User: What chemical problem does this site pose? The target is the FAD-binding PCMH-type domain of UDP-N-acetylenolpyruvoylglucosamine reductase from Geobacter metallireducens, and the binder is an 82-residue minibinder.

Target: KVGGAADFFVTPADRDDLTALLALLAETGTPYLVVGGGYNLLVRDGGIRGVVISLARLDEMTLLAGERVMAGAGVTNRQFVQLLRDRGLGGLEFLCGIPGTVGGALAMNAGAHGGAVVDRVEELLTIRDGEMLQTGRDGLDYGYRFLRLAPGEIIVGATFRLDPA

Starting binder: MEEIEEIEDLSDEDLEKIEFMYKIAVRTGSRAIKIESEYFTIERDGDIIYLRNRDGDILFAIDPDEDLEKFRRFIERRRRRR

In silico complex, binder last:
């Protein structure tokens, strides 16, 4: 249980906050657990002595040319599907039945009915070792119900390519 | 001090937590980051870092760029030289 074991709960406002926070935590040797981005670092039975980081405010959604949408990891699947439906963009309708966030769905390569979320990723946005990384789908190691990330790599968002109305 | 608080009994543990929360606020620099602990919240509104207790009372309001020593003085006053 996250809330009962952490000393601090921190909600970065944007990616720059997250990057600076992670650098500070590394410098101080402070353990942390990320929520809302698809990964949890569960450290000890007595809980985590450190920081819980919420990615809830990394929830930007941006329509791009060519039936593309950038979505932050903190965007809920419900919000994302609603936007896509309102814009007539298809291919990820199955997310309406999957609770959680875009980051969580990406981390598990969630899917249904022969489709999966990473199939629609044009570019995955992550942070590792203080660096923001952008990885095209061809560079991702993914398959049925998995997306393999480097240790400590945190999903912060993705650009998706969708079907026109 | 611009906002004098009345809360005097902060334990050494409380002060350590507040120091860490303040360090996060300064390091990130964001006007919107929120940092919570069991008894305290730090938020930044513009240039000002606010420390609040659970009741919402402001314990300090500091512009770290305007007065580099104000936070240190807050901590030292409450650590008490014994």
């Amino acid at each position: 249980k996250v809330g009962g074991a952490a000393d601090f709960f921190v909600t970065p406002a944007d990616r720059d906050d997250l990057t600076a926070l992670l650098a500070l935590l590394a410098e101080t040797g402070t353990p942390y657990l990320v929520v809302g981005g698809g990964y949890n670092l569960l450290v000890r039975d007595g809980g985590i002595r450190g920081v819980v980081i919420s990615l809830a405010r990394l929830d930007e959604m941006t329509l791009l040319a060519g039936e593309r949408v950038m979505a932050g990891a903190g965007v809920t699947n419900r919000q994302f599907v609603q936007l896509l439906r309102d814009r007539g963009l298809g291919g990820l309708e199955f997310l309406c039945g999957i609770p959680g966030t875009v980051g969580g769905a990406l981390a598990m390569n969630a899917g249904a009915h022969g489709g999966a979320v990473v199939d629609r990723v044009e570019e995955l946005l992550t942070i590792r070792d203080g660096e923001m990384l952008q990885t095209g789908r061809d560079g991702l190691d993914y398959g049925y119900r998995f997306l393999r990330l480097a240790p400590g790599e945190i999903i912060v968002g993705a650009t998706f390519r969708l079907d026109p109305a | 001090m611009e906002e004098i608080e009345e809360i005097e009994d902060l334990s050494d543990e409380d002060l350590e937590k507040i120091e860490f929360m303040y360090k996060i606020a300064v390091r990130t620099g964001s006007r919107a980051i929120k940092i919570e602990s069991e008894y305290f919240t730090i938020e930044r509104d513009g240039d000002i870092i606010y420390l609040r207790n659970r009741d919402g009372d402001i314990l300090f309001a500091i512009d770290p760029d305007e007065d580099l020593e104000k936070f240190r003085r807050f901590i030292e006053r409450r650590r008490r030289r014994r």

Advisor: A binder here must satisfy the backbone of an exposed strand while covering greasy side chains bordered by acidic ones. The starting binder pairs its first strand with the target's Phe9 and Thr11, and sets its first helix and the following loop against the target's Phe8, Leu21 and Leu24. All structures and binding effects discussed here come from computation, not laboratory measurement.

User: The binder's Lys17 rests on the target's Phe8, and its Glu38 grazes the target's Asp7. Is K17I+E38N enhancing, neutral or detrimental for affinity?

Advisor: Strongly detrimental, by prediction. Ile17 meets the target's Ala6 and Phe8, Asn38 makes only glancing contacts, and the binder's Lys23 leaves the target's Leu24. Losing a positive charge near the target's Asp7 may hurt, but the two mutations cannot be separated.

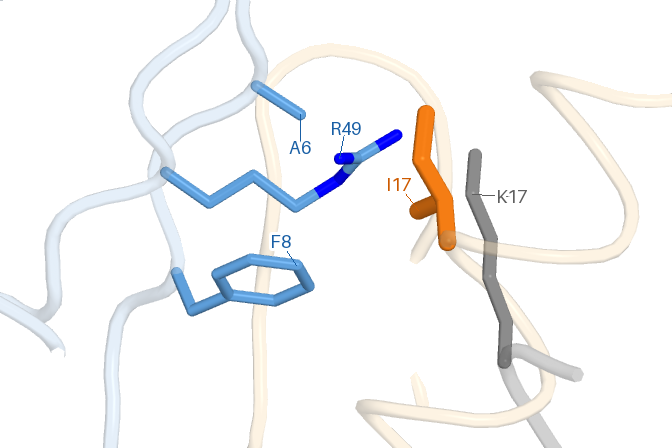
K17I beside the target's Ala6, Phe8 and Arg49, with the old side chain gray, the new one orange and target residues blue. Here and below, any dashes link polar atoms that lie close in one sampled model; only those that persist from model to model count as bonds in the text.

User: The binder's Met21 lies against the target's Phe8, and its Ser30 hydrogen-bonds to the target's Asp17. How does M21L+S30V alter recognition?

Advisor: Predicted recognition worsens sharply, and the binder has no reliable placement. Valine lacks serine's hydroxyl and leucine is less adaptable than methionine, but neither can be singled out.

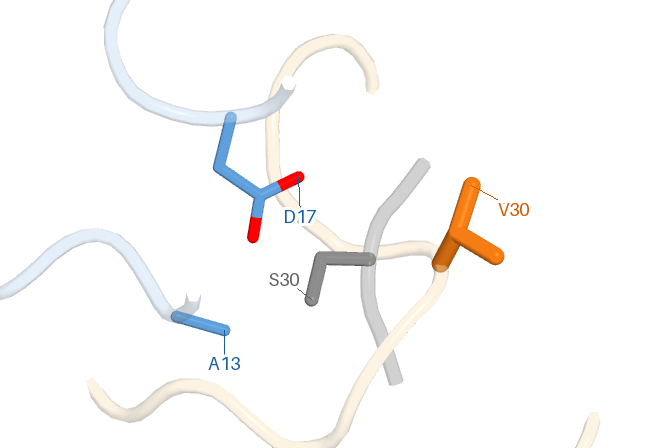
S30V with the target's Ala13 and Asp17.

User: The binder's Thr28 touches the target's Asp17 and Leu21, while its Glu36 pairs backbones with the target's Phe9. Does T28H+E36P make it less sticky?

Advisor: Yes, far less sticky in the prediction, with no dependable binding geometry. Proline has no backbone NH and distorts strands, so it plausibly breaks the pairing, though His28 may contribute.

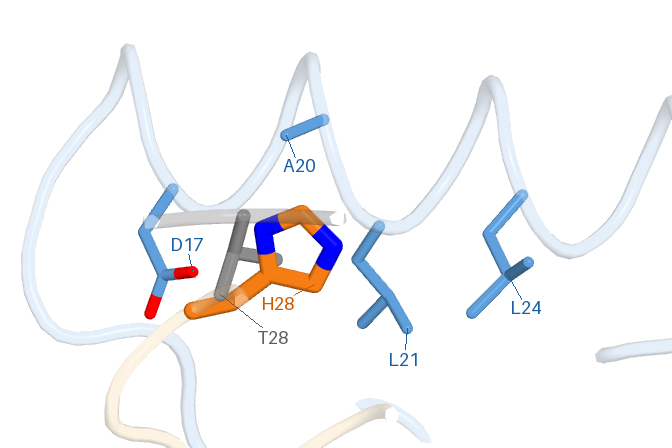
T28H with the target's Asp17, Ala20, Leu21 and Leu24.

User: The binder's Ala32 skims the target's Ala13, and its Ser37 touches the target's Phe8. Is A32G+S37Y an upgrade?

Advisor: Yes, a predicted upgrade, and this mutant becomes the working design. The Gly32 backbone hydrogen-bonds to the target's Arg57, and Tyr37 covers the target's Ala6 as well as Phe8. Glycine's flexibility and tyrosine's broader surface could both help.

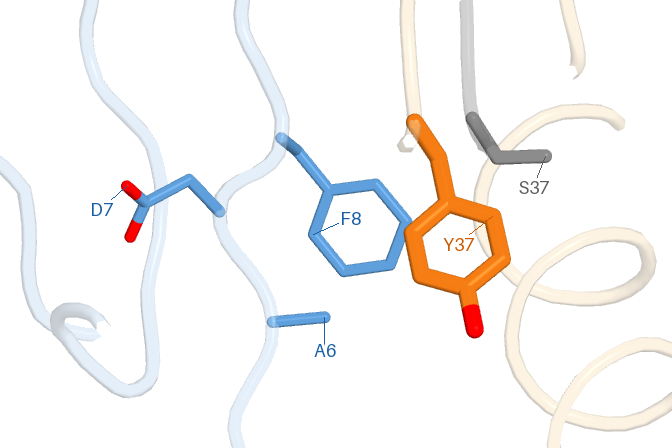
S37Y with the target's Ala6, Asp7 and Phe8.

User: The binder's Arg27 lies on the target's Leu24 and forms a salt bridge with its Glu27. The binder's Ser30 still bonds to the target's Asp17. Does R27Y+S30I strengthen, weaken or preserve binding?

Advisor: It weakens binding greatly, by this estimate, leaving the binder's position uncertain. Giving up both polar links at once may be more than this version of the loop tolerates.

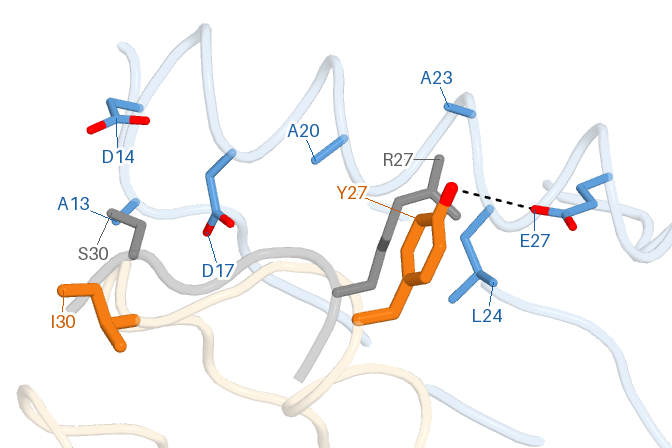
R27Y+S30I with the target's Asp17, Ala20, Leu24, Glu27 and nearby residues.

User: The binder's Met1 has no lasting target contact, and its Ile35 sits on the target's Val10. How would you classify M1N+I35V?

Advisor: About neutral for predicted affinity, so the working design stays. Asn1 is also off the interface, and Val35 still reaches the target's Val10, apparently well enough despite being a carbon smaller.

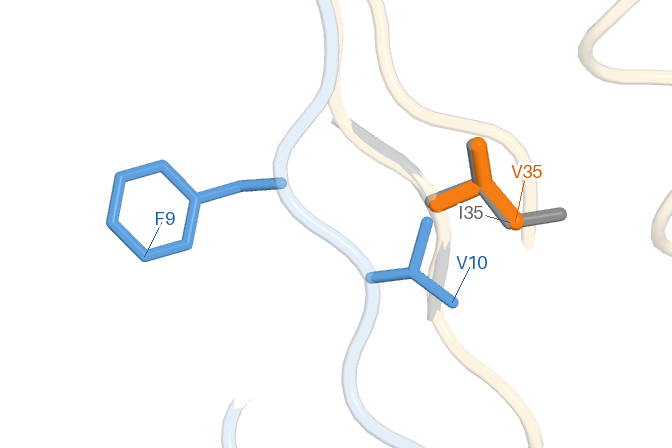
I35V with the target's Phe9 and Val10.

User: The binder's Ile24 nestles against the target's Leu21 and Leu24, and its Tyr37 covers the target's Ala6 and Phe8. What does I24W+Y37H do to recognition?

Advisor: Modelled recognition becomes far worse. Trp24 turns to the target's Phe8, Leu25 and Val51, while His37 keeps only Phe8. The binder's Glu43 gains a salt bridge to the target's Arg57, but its Phe20, Lys23 and Ile33 each lose packing, suggesting that the bulky tryptophan shifts the fit. Histidine may share the blame.

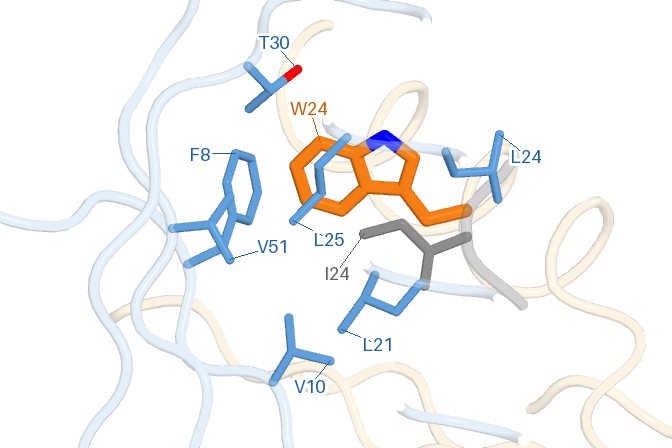
I24W with target residues including Phe8, Leu21, Leu24, Leu25 and Val51.

User: The binder's Glu13 brushes the target's Ala5, and its Phe20 contacts the target's Phe8 and Thr30. Is the binder less sticky with E13M+F20Y?

Advisor: Yes, it is predicted to be less sticky. Met13 makes no stable contact. Tyr20 touches the target's Phe8, Leu25 and Thr28 and hydrogen-bonds to its Thr28 and Thr30. The binder's Lys17 reaches the target's Asp7, while its Ile33 leaves the target's Asp17. These contacts do not readily explain the decline.

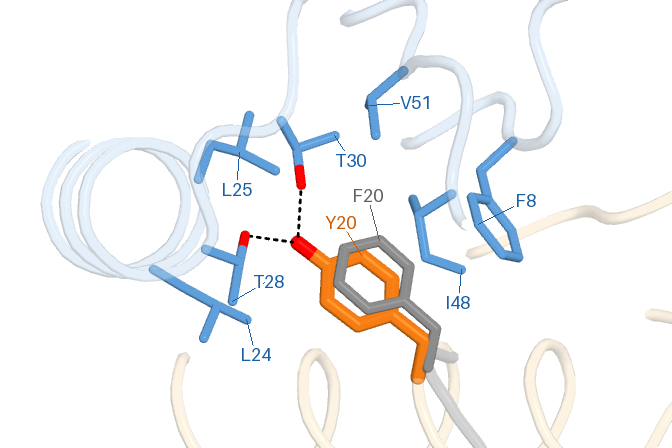
F20Y with target residues including Phe8, Leu25, Thr28 and Thr30.

User: The binder's Lys23 leans on the target's Leu24, and its Ser30 bonds to the target's Asp17. Does K23R+S30M improve on the working design?

Advisor: No, it is a large predicted downgrade. Arg23 keeps the leucine contact, but Met30 finds no steady partner. The likely cost is surrendering a hydrogen bond with no packing in return.

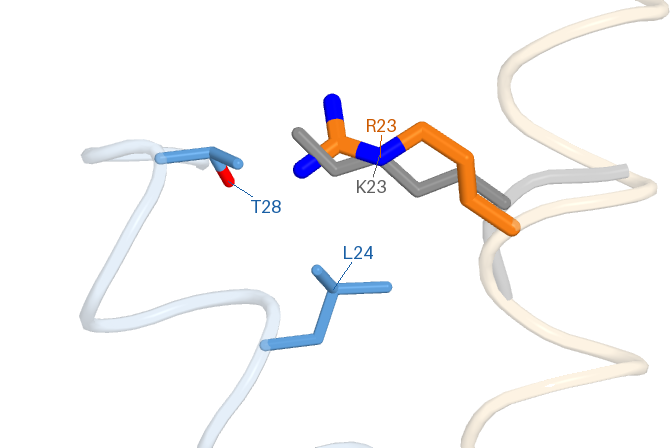
K23R with the target's Leu24 and Thr28.

User: The binder's Arg27 still engages the target's Leu24 and Glu27, and its Lys34 pairs backbones with the target's Thr11. What is your estimate for R27Y+K34T?

Advisor: Binding strengthens, by this estimate, and both mutations enter the working design. Tyr27 gives up the salt bridge and lies across the target's Ala20 and Leu24. Thr34 keeps the backbone pairing and adds a hydrogen bond to the target's Arg57. The binder's Phe20 and Ile33 lose some packing. Threonine suits strands and removes a positive charge near that arginine, while a ring may suit the exposed helix face, so either could help.

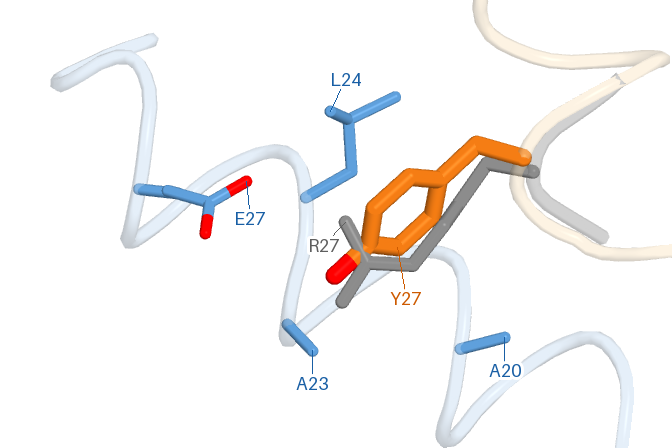
R27Y with the target's Ala20, Ala23, Leu24 and Glu27.

User: The binder's Ile35 rests on the target's Val10, and its Ala61, in the fourth strand, has no regular target contact. Is I35V+A61I enhancing, neutral or detrimental?

Advisor: Highly detrimental, according to the prediction. Val35 retains its contact and Ile61 makes none, so the interface offers no explanation. Since I35V was tolerated in an earlier background, I suspect that Ile61 crowds the binder's own fold.

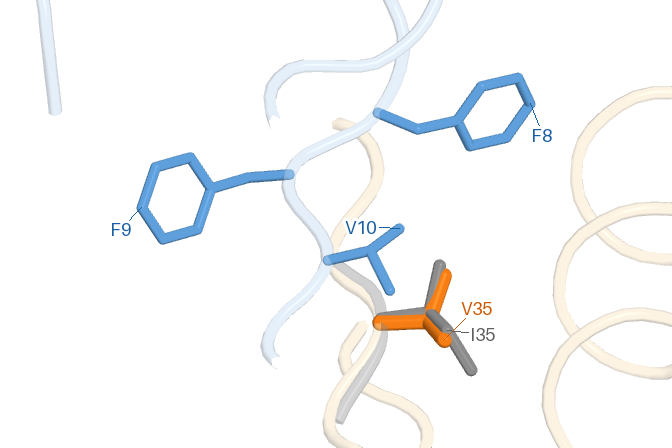
I35V with the target's Phe8, Phe9 and Val10.

User: The binder's Thr28 now touches the target's Ala20 and Leu21, and its Ser30 bonds to the target's Asp17. How does T28K+S30I change recognition?

Advisor: Predicted recognition improves, making this the working design. Lys28 only grazes the target's Ala20, while Ile30 takes over Ala20 and Leu21. The binder's Arg31 backbone now bonds to the target's Asp17, its Gly32 trades the target's Arg57 for backbone pairing with Ala13, and its Tyr27 reaches the target's Ala23. The binder's Ile24 loses the target's Leu21.

The loop seems to resettle, with backbone replacing serine as the aspartate's partner. Tyr27 and Ile30 fared badly together alongside Thr28 and Lys34, so their value appears to depend on their neighbours.

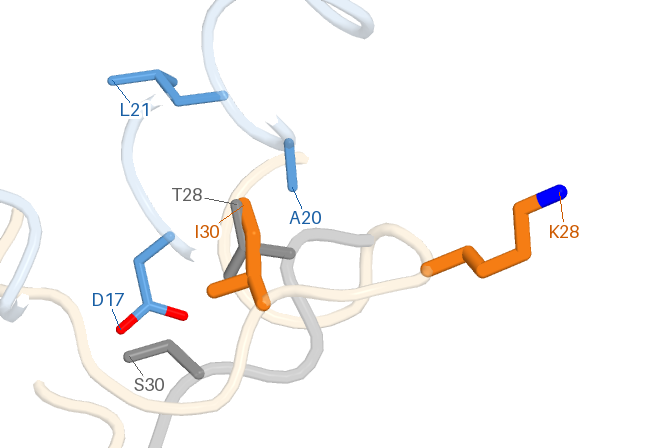
T28K+S30I with the target's Asp17, Ala20 and Leu21.

User: The binder's Phe20 contacts the target's Phe8, and its Ile35 the target's Val10. Does F20E+I35L reduce stickiness?

Advisor: Yes, predicted stickiness falls. Both contacts persist, but Glu20 brings negative charge close to the target's Asp7. The binder's Tyr27 also loses the target's Ala23, and its Ile33 the target's Pro12. Repulsion and the missing ring are plausible causes, though Leu35 may matter too.

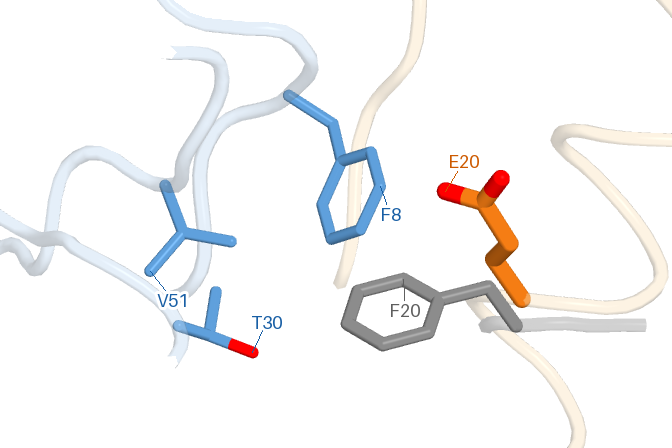
F20E with the target's Phe8, Thr30 and Val51.

User: The binder's Phe20 lies on the target's Phe8. Its Tyr27 spans the target's Ala20, Ala23, Leu24 and Glu27, hydrogen-bonding to the last. Is F20L+Y27F an upgrade?

Advisor: No, it is a predicted downgrade. Leu20 still touches the target's Phe8, which the binder's Ile35 now also reaches, but Phe27 keeps only the target's Ala20 and Leu24. Losing either the hydroxyl at 27 or the aromatic ring at 20 could account for it.

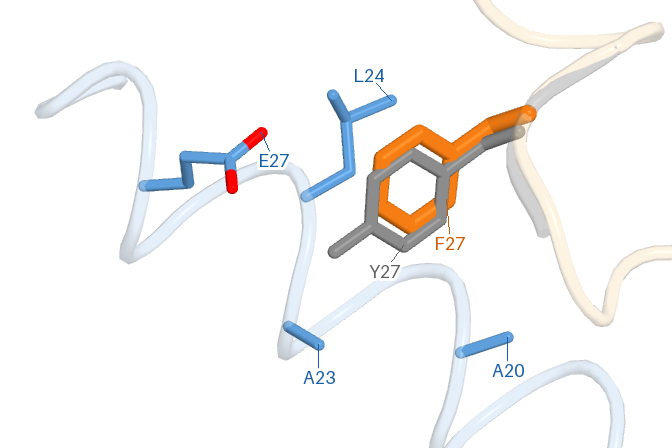
Y27F with the target's Ala20, Ala23, Leu24 and Glu27.

User: The binder's Tyr27 has those same contacts, and its Arg31 backbone bonds to the target's Asp17. Does Y27Q+R31D strengthen, weaken or preserve binding?

Advisor: It weakens binding, by this estimate. Gln27 holds the target's Ala20 and Leu24 but misses its Ala23 and Glu27. Asp31 preserves the backbone bond while placing an acid near the target's Asp17. Reduced coverage and unfavorable charge may both count.

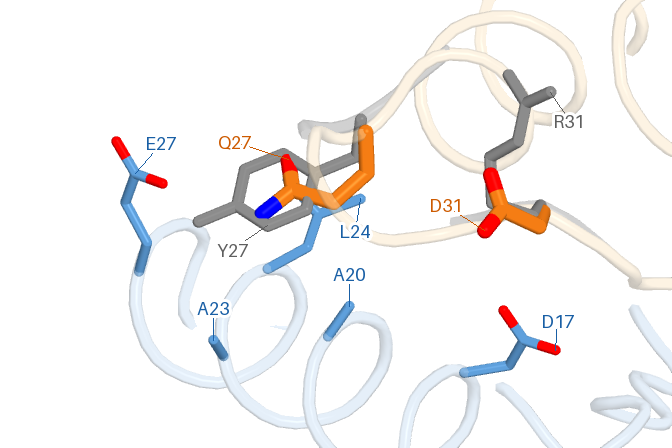
Y27Q+R31D with the target's Asp17, Ala20, Ala23, Leu24 and Glu27.

User: The binder's Lys28 skims the target's Ala20, and its Ile30 fits against the target's Ala20 and Leu21. How would you classify K28M+I30A?

Advisor: Severely detrimental in the prediction, with no trustworthy arrangement of the complex. Alanine is probably too small to replace isoleucine's packing, although the loss of lysine may also matter.

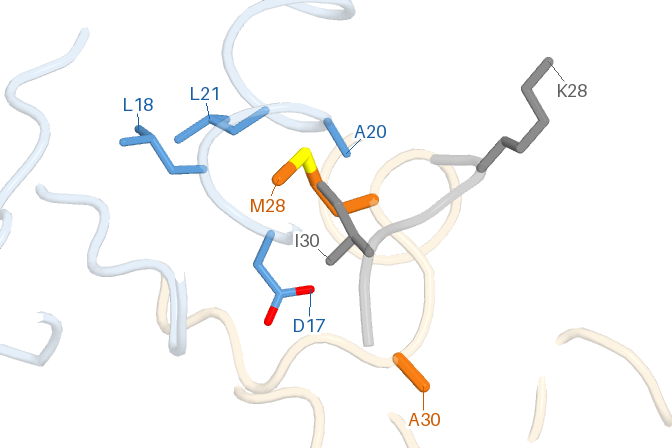
K28M+I30A laid onto the working design's pose, with the target's Asp17, Leu18, Ala20 and Leu21.

User: Which design comes out best overall?

Advisor: The one carrying R27Y+T28K+S30I+A32G+K34T+S37Y. It is predicted to bind far better than the starting design, and its interface is modelled with confidence.

Final binder: MEEIEEIEDLSDEDLEKIEFMYKIAVYKGIRGITIEYEYFTIERDGDIIYLRNRDGDILFAIDPDEDLEKFRRFIERRRRRR

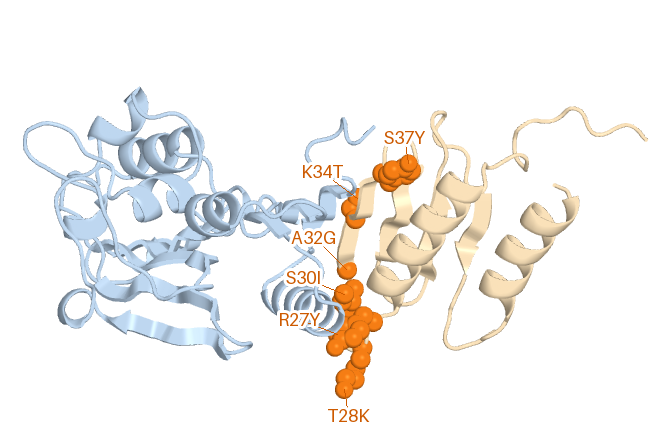
The whole final complex, with the target pale blue, the binder pale orange and side chains that differ from the start as orange spheres.

User: What does this target want from a binder?

Advisor: The predictions favor a binder strand whose Gly32, Thr34 and Glu36 pair backbones with the target's Ala13, Thr11 and Phe9. Between them, branched hydrophobic residues at 33 and 35 cover the target's Val10. The binder's Phe20, Met21 and Tyr37 surround the target's Phe8, as does its Lys17, which forms a salt bridge with the target's Asp7.

Against the target's helix, they favor the binder's Ile24 on Leu24, a tyrosine at 27 offering both ring and hydroxyl, and an isoleucine at 30, accompanied by Lys28, on Ala20 and Leu21. The loop backbone then satisfies the target's Asp17.

They argue against proline in the pairing strand, acids at binder positions 20 and 31, added bulk at 24 or 61, and removing Ser30's hydrogen bond without a replacement. Because the mutations come in pairs, these preferences are inferences about combinations more than verdicts on single residues.